Biochemist: How does this 69-residue minibinder sit on its target, an SprT-like domain-containing protein from Prevotellaceae?

The target sequence is: MKHRQKTTKTKAATAKVLTLPDLYDMYDECNFRFFGGTLPCPQLDFMHKKDPVGSFTCDYYNDVILSACIMISDRYKYTDAQLRTLMTHEMIHYFLYYNNVNPTWSHGKEFRTIAKYMNVVYGLNIDKYTDTSNMEMIQKESFFSRLFSKRKA

The starting design is: MEEISESSDSNRITEEELRKILRSLQKELKKFMRKFDDDDNNEEELKELAIIFEKVLIVKIMLQILQKQ

Predicted starting complex, target first:
Amino acid sequence: MKHRQKTTKTKAATAKVLTLPDLYDMYDECNFRFFGGTLPCPQLDFMHKKDPVGSFTCDYYNDVILSACIMISDRYKYTDAQLRTLMTHEMIHYFLYYNNVNPTWSHGKEFRTIAKYMNVVYGLNIDKYTDTSNMEMIQKESFFSRLFSKRKA
Amino acid sequence: MEEISESSDSNRITEEELRKILRSLQKELKKFMRKFDDDDNNEEELKELAIIFEKVLIVKIMLQILQKQ
């Protein structure tokens, strides 16, 4: 009897250290695929801490966004799927403010509704918080670690 | 000065009309999301959400096209 189950390992994703162009490329992909290309590109940057893994901030005046920034932690390596989910998570926050939904809590019903829609329709795993248990951390050699481990001649 | 009355064909939708539609859709979306039961996997509610969400995107795209003319 033939079992028609597909193997899940034909396209194993490799985690990588992100660059700034990687953020802009993923933003453009997510914007096109999930938001119709309608969200103007915000400032994209790295933040230098483990938690939160991503953030959205904006300057908001008279129901208009004056500036917006999405930041991604530089403490992890990311697969494309992990970055896509994280970027889309932050872009839901952006979408809500850009469309004057103005949630009273950042992960309230408005956020959870759109996240559930994205998860069902596109197979994303967007949650209130990013699960880091499956994420590979970047190990940086510290100045003191380098000094003590390397003997000067 | 009414820019709409000078530049419009009688069959063309105007920027002002699109912005009124957008505001109405944004209000509808907000009301829907606040009533949404995220404990329930109701396919009908997800379809209704998809329609409203996509209408918002379509109207935004139409506004972007008009603003480039």

Structural biologist: The structures and outcomes here all come from computation, not experiment. The binder uses two helices and their connecting loop. On its first helix, Gln26 hydrogen-bonds to target Asn99, and Met33 nestles among target Leu96, Val101, Glu110, Thr113 and Ile114. The acidic loop faces the target's basic Lys109, Arg112 and Lys116. On the second helix, Leu49 rests against target Thr113 and Tyr117, while Phe53 occupies a hydrophobic patch formed by target Phe35, Phe95, Ile114, Tyr117 and Met118. This design is the first incumbent, meaning the best so far. Each mutant is made from the incumbent binder and compared with it.

Biochemist: What does Asn41Ser do in the loop?

Structural biologist: Predicted binding is essentially unchanged, so the incumbent stays. Serine keeps asparagine's hydrogen bond to target Lys116 and also lies against that residue. Either small polar side chain seems adequate here.

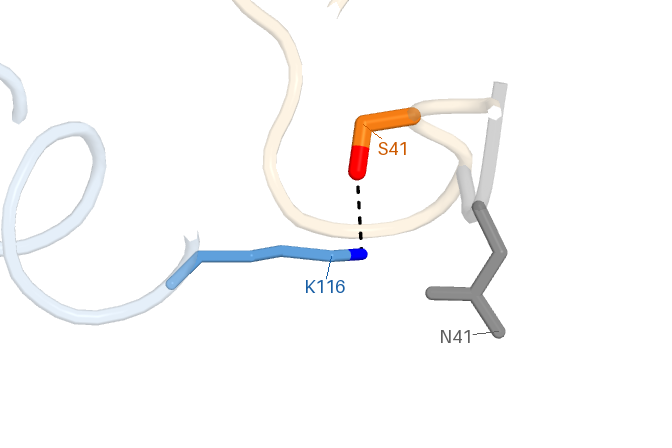
Asn41Ser beside target Lys116, with the old side chain in gray, the new one in orange and the target in blue. The close-ups each come from a single predicted structure, whose polar contacts are dashed; the description keeps to bonds found in a majority of the models.

Biochemist: And Leu46Tyr, on the second helix?

Structural biologist: Predicted binding is reduced. Leucine touches target Val120, while tyrosine also reaches target Lys116 and Tyr117. Elsewhere, binder Met33 loses target Val101, but that also happens with the harmless Asn41Ser, so the contacts don't explain the loss.

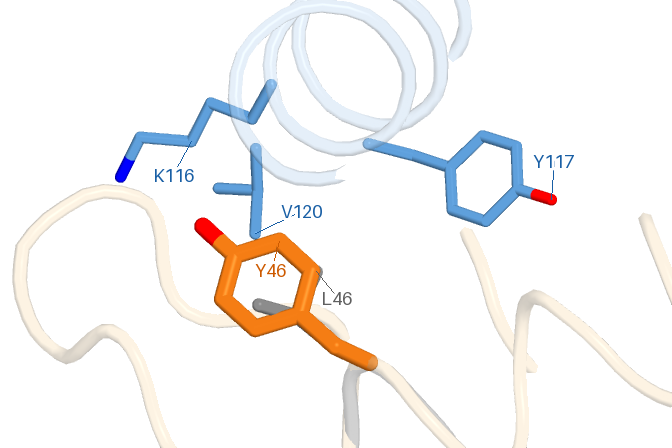
Leu46Tyr with target Lys116, Tyr117 and Val120.

Biochemist: What about Val56Ala, further along that helix?

Structural biologist: It brings a large predicted loss. Valine leans on target Phe95, and the mutant cannot be placed reliably on the target. Alanine may be too small to cover that aromatic ring or to support the binder's own fold.

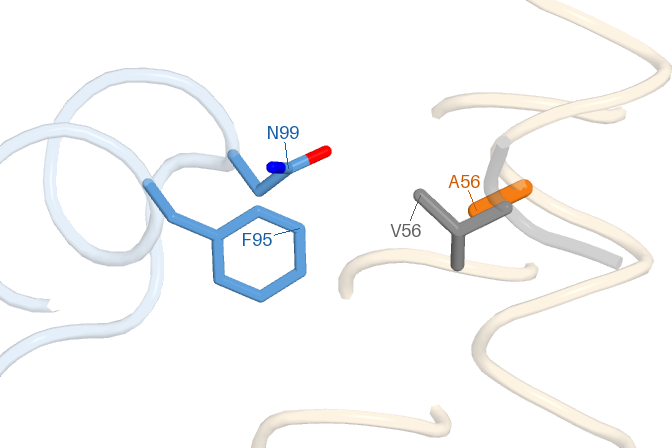
Val56Ala near target Phe95 and Asn99.

Biochemist: Back in the loop, how does Asp38Glu fare?

Structural biologist: Predicted binding is improved, and this mutant becomes the incumbent. Glutamate keeps aspartate's salt bridge with target Arg112 and the backbone hydrogen bond to target Lys116, and now also lies along the arginine. The extra methylene plausibly allows closer packing with the same charge.

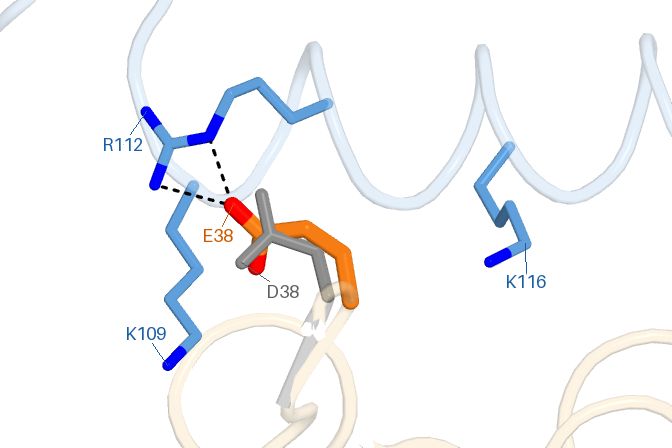
Asp38Glu with target Lys109, Arg112 and Lys116.

Biochemist: What happens with Met33Ala + Asn41Leu?

Structural biologist: Predicted binding is sharply reduced. Alanine stays in contact with target Glu110 and Thr113 but gives up methionine's hydrophobic partners, Leu96, Val101 and Ile114. Leucine at 41 loses the hydrogen bond to target Lys116 and only grazes Thr113. Binder Lys30, Phe36 and Glu38 lose hydrogen bonds too. An emptied pocket is a likely contributor, though the two mutations cannot be separated.

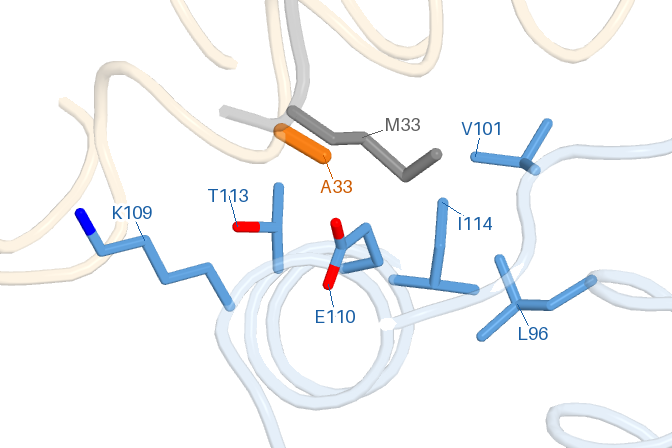
Met33Ala among target Leu96, Val101, Lys109, Glu110, Thr113 and Ile114.

Biochemist: And Gln26Asn + Leu57Ser, one on each helix?

Structural biologist: The predicted loss is large, with no dependable bound arrangement. In the incumbent, Gln26 hydrogen-bonds to target Asn99 and Leu57 covers target Phe35. The shorter amide may fall short of its partner, and serine offers little to an aromatic ring, so either could be responsible.

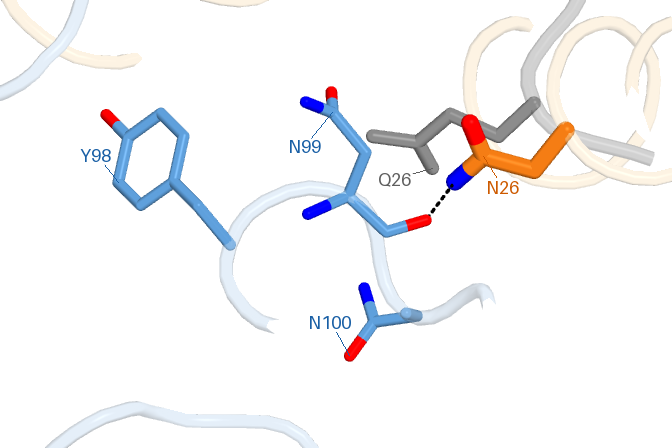
Gln26Asn near target Tyr98, Asn99 and Asn100.

Biochemist: What does Gln26Lys do alone?

Structural biologist: It greatly reduces predicted binding. Lysine still lies against target Asn99, and replaces glutamine's hydrogen bond with bonds to that residue's backbone and to target Asn100. Those contacts look reasonable and don't account for such a drop, although the site may prefer a neutral amide of glutamine's length.

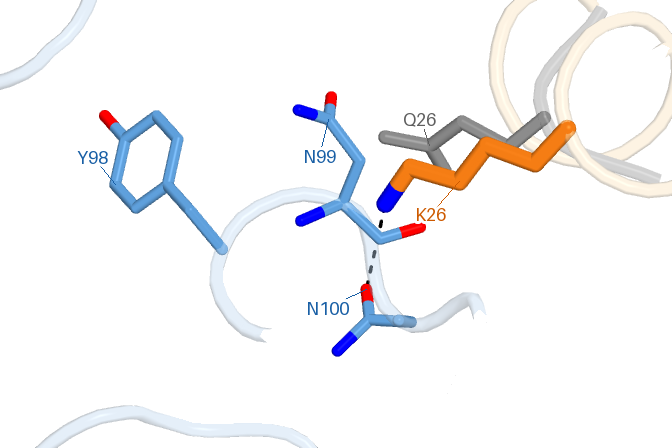
Gln26Lys beside target Tyr98, Asn99 and Asn100.

Biochemist: How about Met33Ser + Glu38Gln?

Structural biologist: That pair gives a predicted loss. Serine contacts target Glu110 and Thr113 but misses the hydrophobic residues that methionine reaches. Glutamine stays against target Arg112, without the salt bridge or the backbone hydrogen bond to target Lys116. Lost burial and lost charge pairing could both contribute.

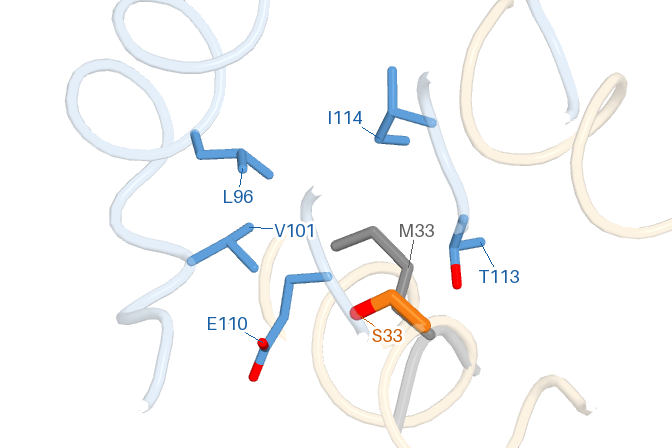
Met33Ser among target Leu96, Val101, Glu110, Thr113 and Ile114.

Biochemist: What comes of Leu49Arg, on the second helix?

Structural biologist: Predicted binding is heavily reduced, and no trustworthy complex emerges. Leucine sits against target Thr113 and Tyr117. Arginine would put a long, charged side chain on that surface, along a target helix already rich in basic residues, which is probably unfavorable.

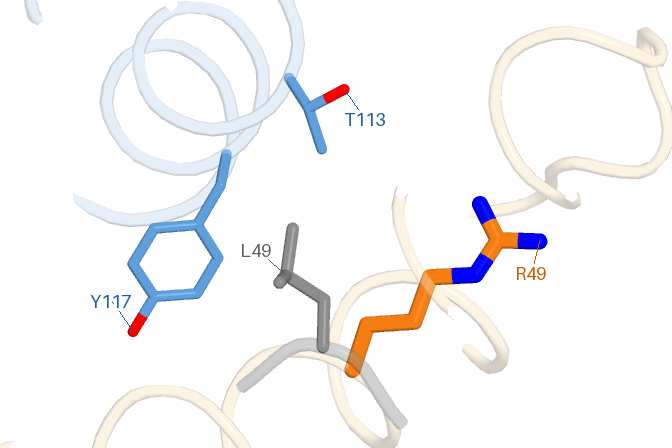
Leu49Arg with target Thr113 and Tyr117.

Biochemist: And Glu38Pro + Phe53Tyr?

Structural biologist: Together they give a predicted gain and form the new incumbent. Proline gives up the salt bridge and backbone hydrogen bond, resting instead against target Lys109 and Arg112. Tyrosine keeps the ring's contacts with target Phe95, Ile114, Tyr117 and Met118, and trades the one with Phe35 for a hydrogen bond to the backbone of target Phe34. The hydroxyl may anchor the ring while proline stiffens the loop, but neither can take the credit alone.

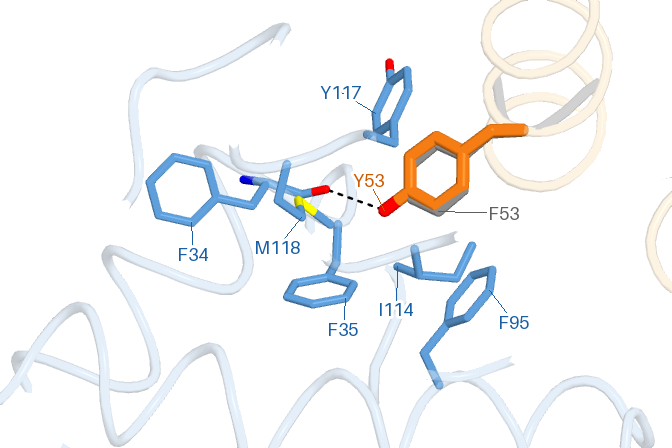
Phe53Tyr among target Phe34, Phe35, Phe95, Ile114, Tyr117 and Met118.

Biochemist: How does Gln26Arg + Leu49Tyr compare with that?

Structural biologist: Predicted binding is much reduced. Arginine keeps a hydrogen bond to target Asn99 and adds bonds to the backbone there and at Tyr98. Tyrosine at 49 retains target Tyr117 but shifts from Thr113 to Ile114, while binder Tyr53 loses target Ile114 and Met118. The new ring may crowd its neighbor, though the lysine result makes position 26 a suspect too.

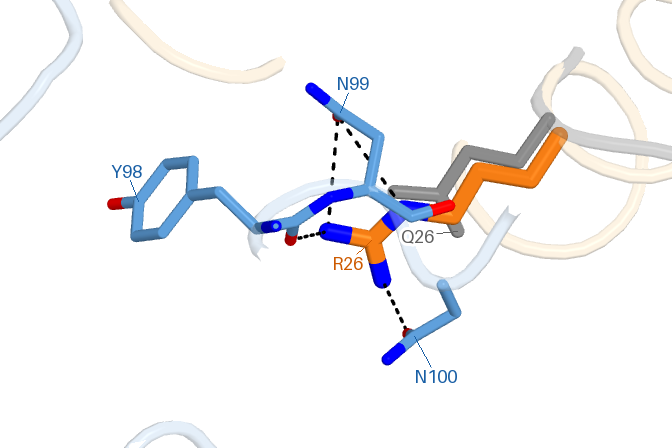
Gln26Arg near target Tyr98, Asn99 and Asn100.

Biochemist: What about Tyr53Trp?

Structural biologist: There is a large predicted loss. Tryptophan contacts the same hydrophobic patch, plus target Phe35, but lacks the hydrogen bond to target Phe34, and binder Leu49 comes away from target Thr113. Phenylalanine also lacks that bond, so the bulk of the indole may be part of the problem.

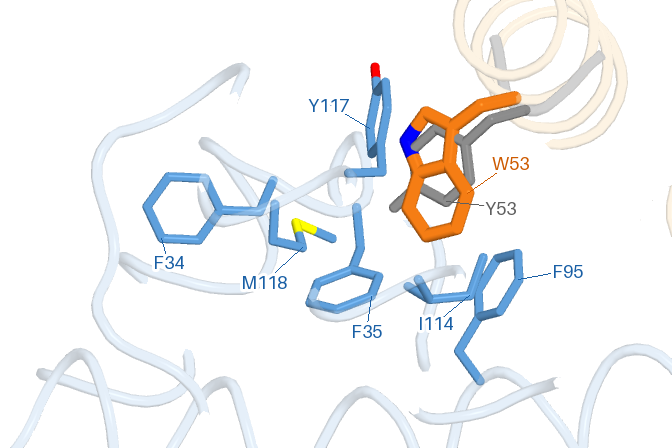
Tyr53Trp among target Phe34, Phe35, Phe95, Ile114, Tyr117 and Met118.

Biochemist: And Gln26Glu + Leu49Lys?

Structural biologist: Predicted binding is severely reduced, and the binder's placement becomes uncertain. Charges replace both the amide that bonds to target Asn99 and the leucine against target Thr113 and Tyr117. The result fits the earlier losses at both positions without showing which matters more.

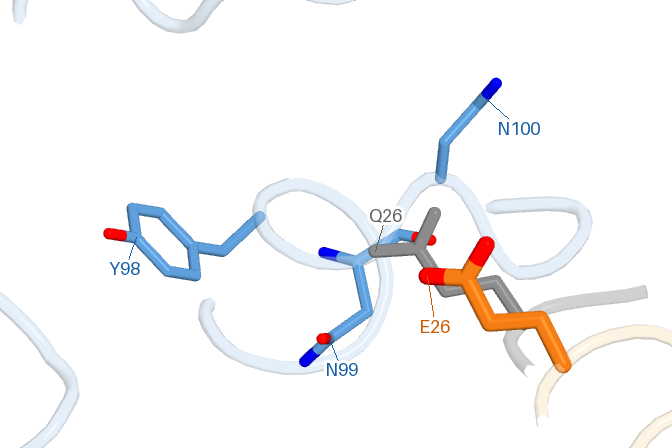
Gln26Glu with target Tyr98, Asn99 and Asn100.

Biochemist: What does Leu22Val do on the first helix?

Structural biologist: It leaves predicted binding about the same, and is not kept. Leucine only brushes target Asn99, and valine has no consistent target contact, as suits a peripheral position. Binder Gln64 picks up a hydrogen bond to target Tyr98 without evident benefit.

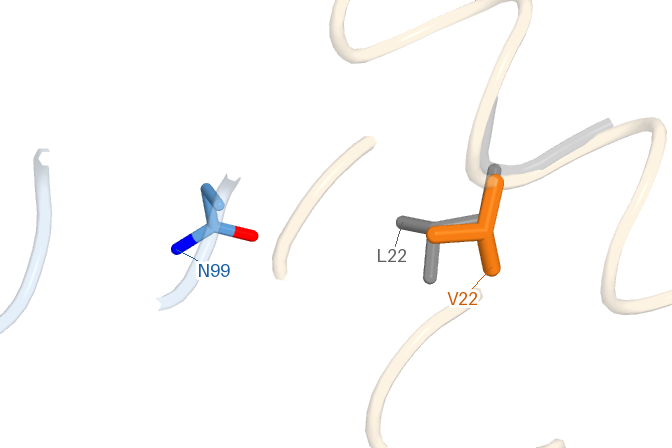
Leu22Val near target Asn99.

Biochemist: How does Glu54Arg + Ile61Val fare on the second helix?

Structural biologist: Predicted binding is effectively unchanged, so the incumbent stands. Glutamate skims target Tyr117, and arginine does little more, skimming target Val121 as well. Valine loosens isoleucine's contact with target Thr38 and just reaches Gly36, while binder Tyr53 loses target Met118. Both mutated positions seem to lie at the rim, where even this charge reversal is tolerated.

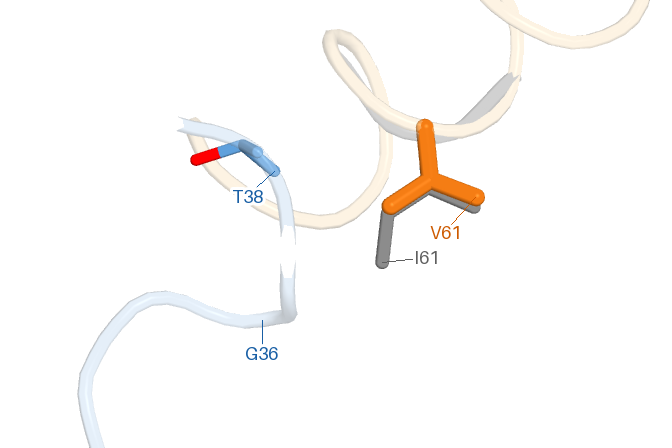
Ile61Val beside target Gly36 and Thr38.

Biochemist: And Lys60His, on the same helix?

Structural biologist: Predicted binding is improved, making this the incumbent. Histidine preserves lysine's contacts with target Thr38 and Tyr98 and adds a hydrogen bond to target Asn99, also the partner of binder Gln26. A compact ring that can both pack and hydrogen-bond seems well suited to this partly aromatic, partly polar site.

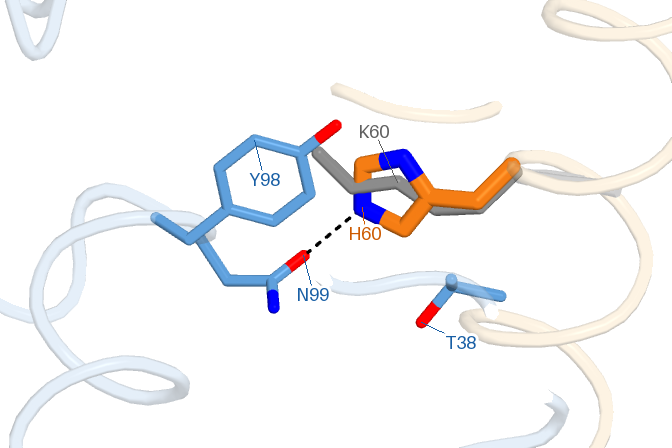
Lys60His with target Thr38, Tyr98 and Asn99.

Biochemist: What happens with Ala50Glu?

Structural biologist: There is no appreciable predicted gain or loss, and alanine stays. Either residue touches target Tyr117 from the second helix. Glutamate finds no charged partner on the target, so its carboxylate presumably points toward solvent.

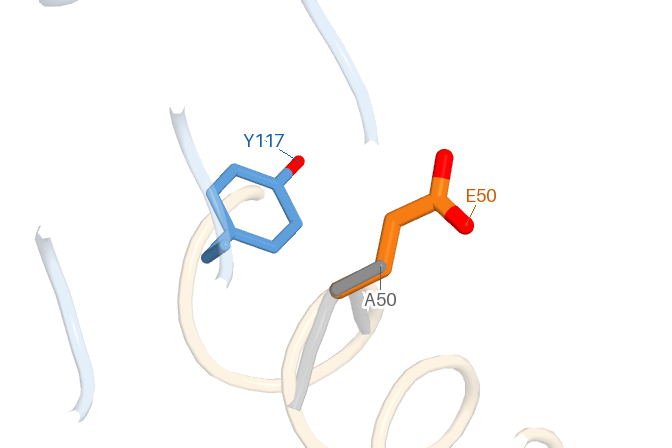
Ala50Glu beside target Tyr117.

Biochemist: What about Met33Leu + Ile61Thr?

Structural biologist: Predicted binding holds roughly level, and neither mutation is carried forward. Leucine keeps target Glu110, Thr113 and Ile114, exchanging Leu96 for Val101. Threonine meets target Thr38 more lightly than isoleucine does and grazes Gly36, while other binder residues gain or lose contacts. Considering the alanine and serine mutants, position 33 appears to need hydrophobic bulk more than methionine specifically.

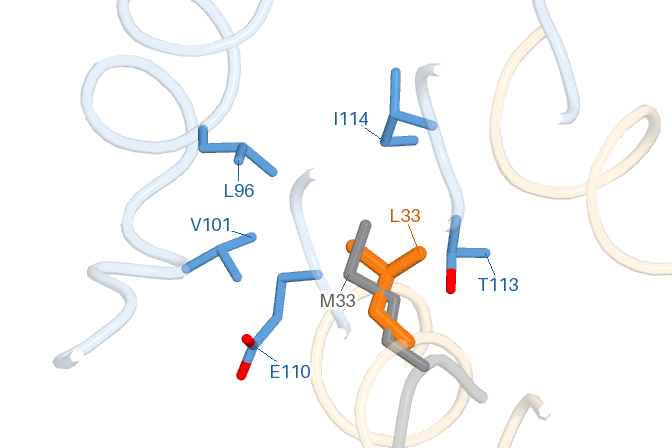
Met33Leu among target Leu96, Val101, Glu110, Thr113 and Ile114.

Biochemist: Which design is best overall?

Structural biologist: It is the incumbent carrying Asp38Pro + Phe53Tyr + Lys60His relative to the start. Its predicted binding is greatly improved, and its interface is modelled with confidence. Binder Asp39 now supplies the salt bridge to target Arg112.

Its sequence is: MEEISESSDSNRITEEELRKILRSLQKELKKFMRKFDPDDNNEEELKELAIIYEKVLIVHIMLQILQKQ

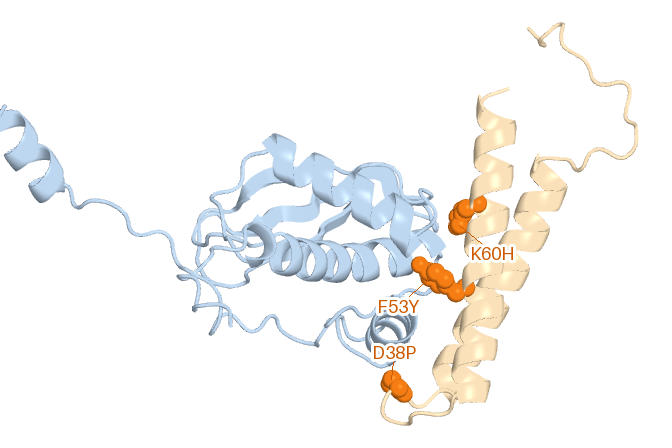
The final complex, with the target in pale blue, the binder in pale orange and the side chains that differ from the start as orange spheres.

Biochemist: So what does this target want from a binder?

Structural biologist: The predictions favor a closely fitted hydrophobic center. That means tyrosine at binder position 53, reaching the backbone of target Phe34, leucine at 49 against target Thr113 and Tyr117, and methionine or leucine at 33 beside target Ile114. Leu46 and Val56 are worth keeping, and probably Leu57. Around that center, they favor Gln26 and His60 as hydrogen-bond partners for target Asn99, and a loop that offers an acid to target Arg112. At 38, glutamate is preferred to aspartate, and proline is favored in combination with Tyr53. Binder positions 22, 41, 50, 54 and 61 tolerate some variation.

The predictions argue against charge at 26 or 49, tryptophan at 53, tyrosine at 46 and alanine at 56. Small residues at 33 also look unfavorable, though that evidence comes only from paired mutations. Extra contacts alone are a poor guide: the single mutations that improve predicted binding add an interaction while preserving those already there.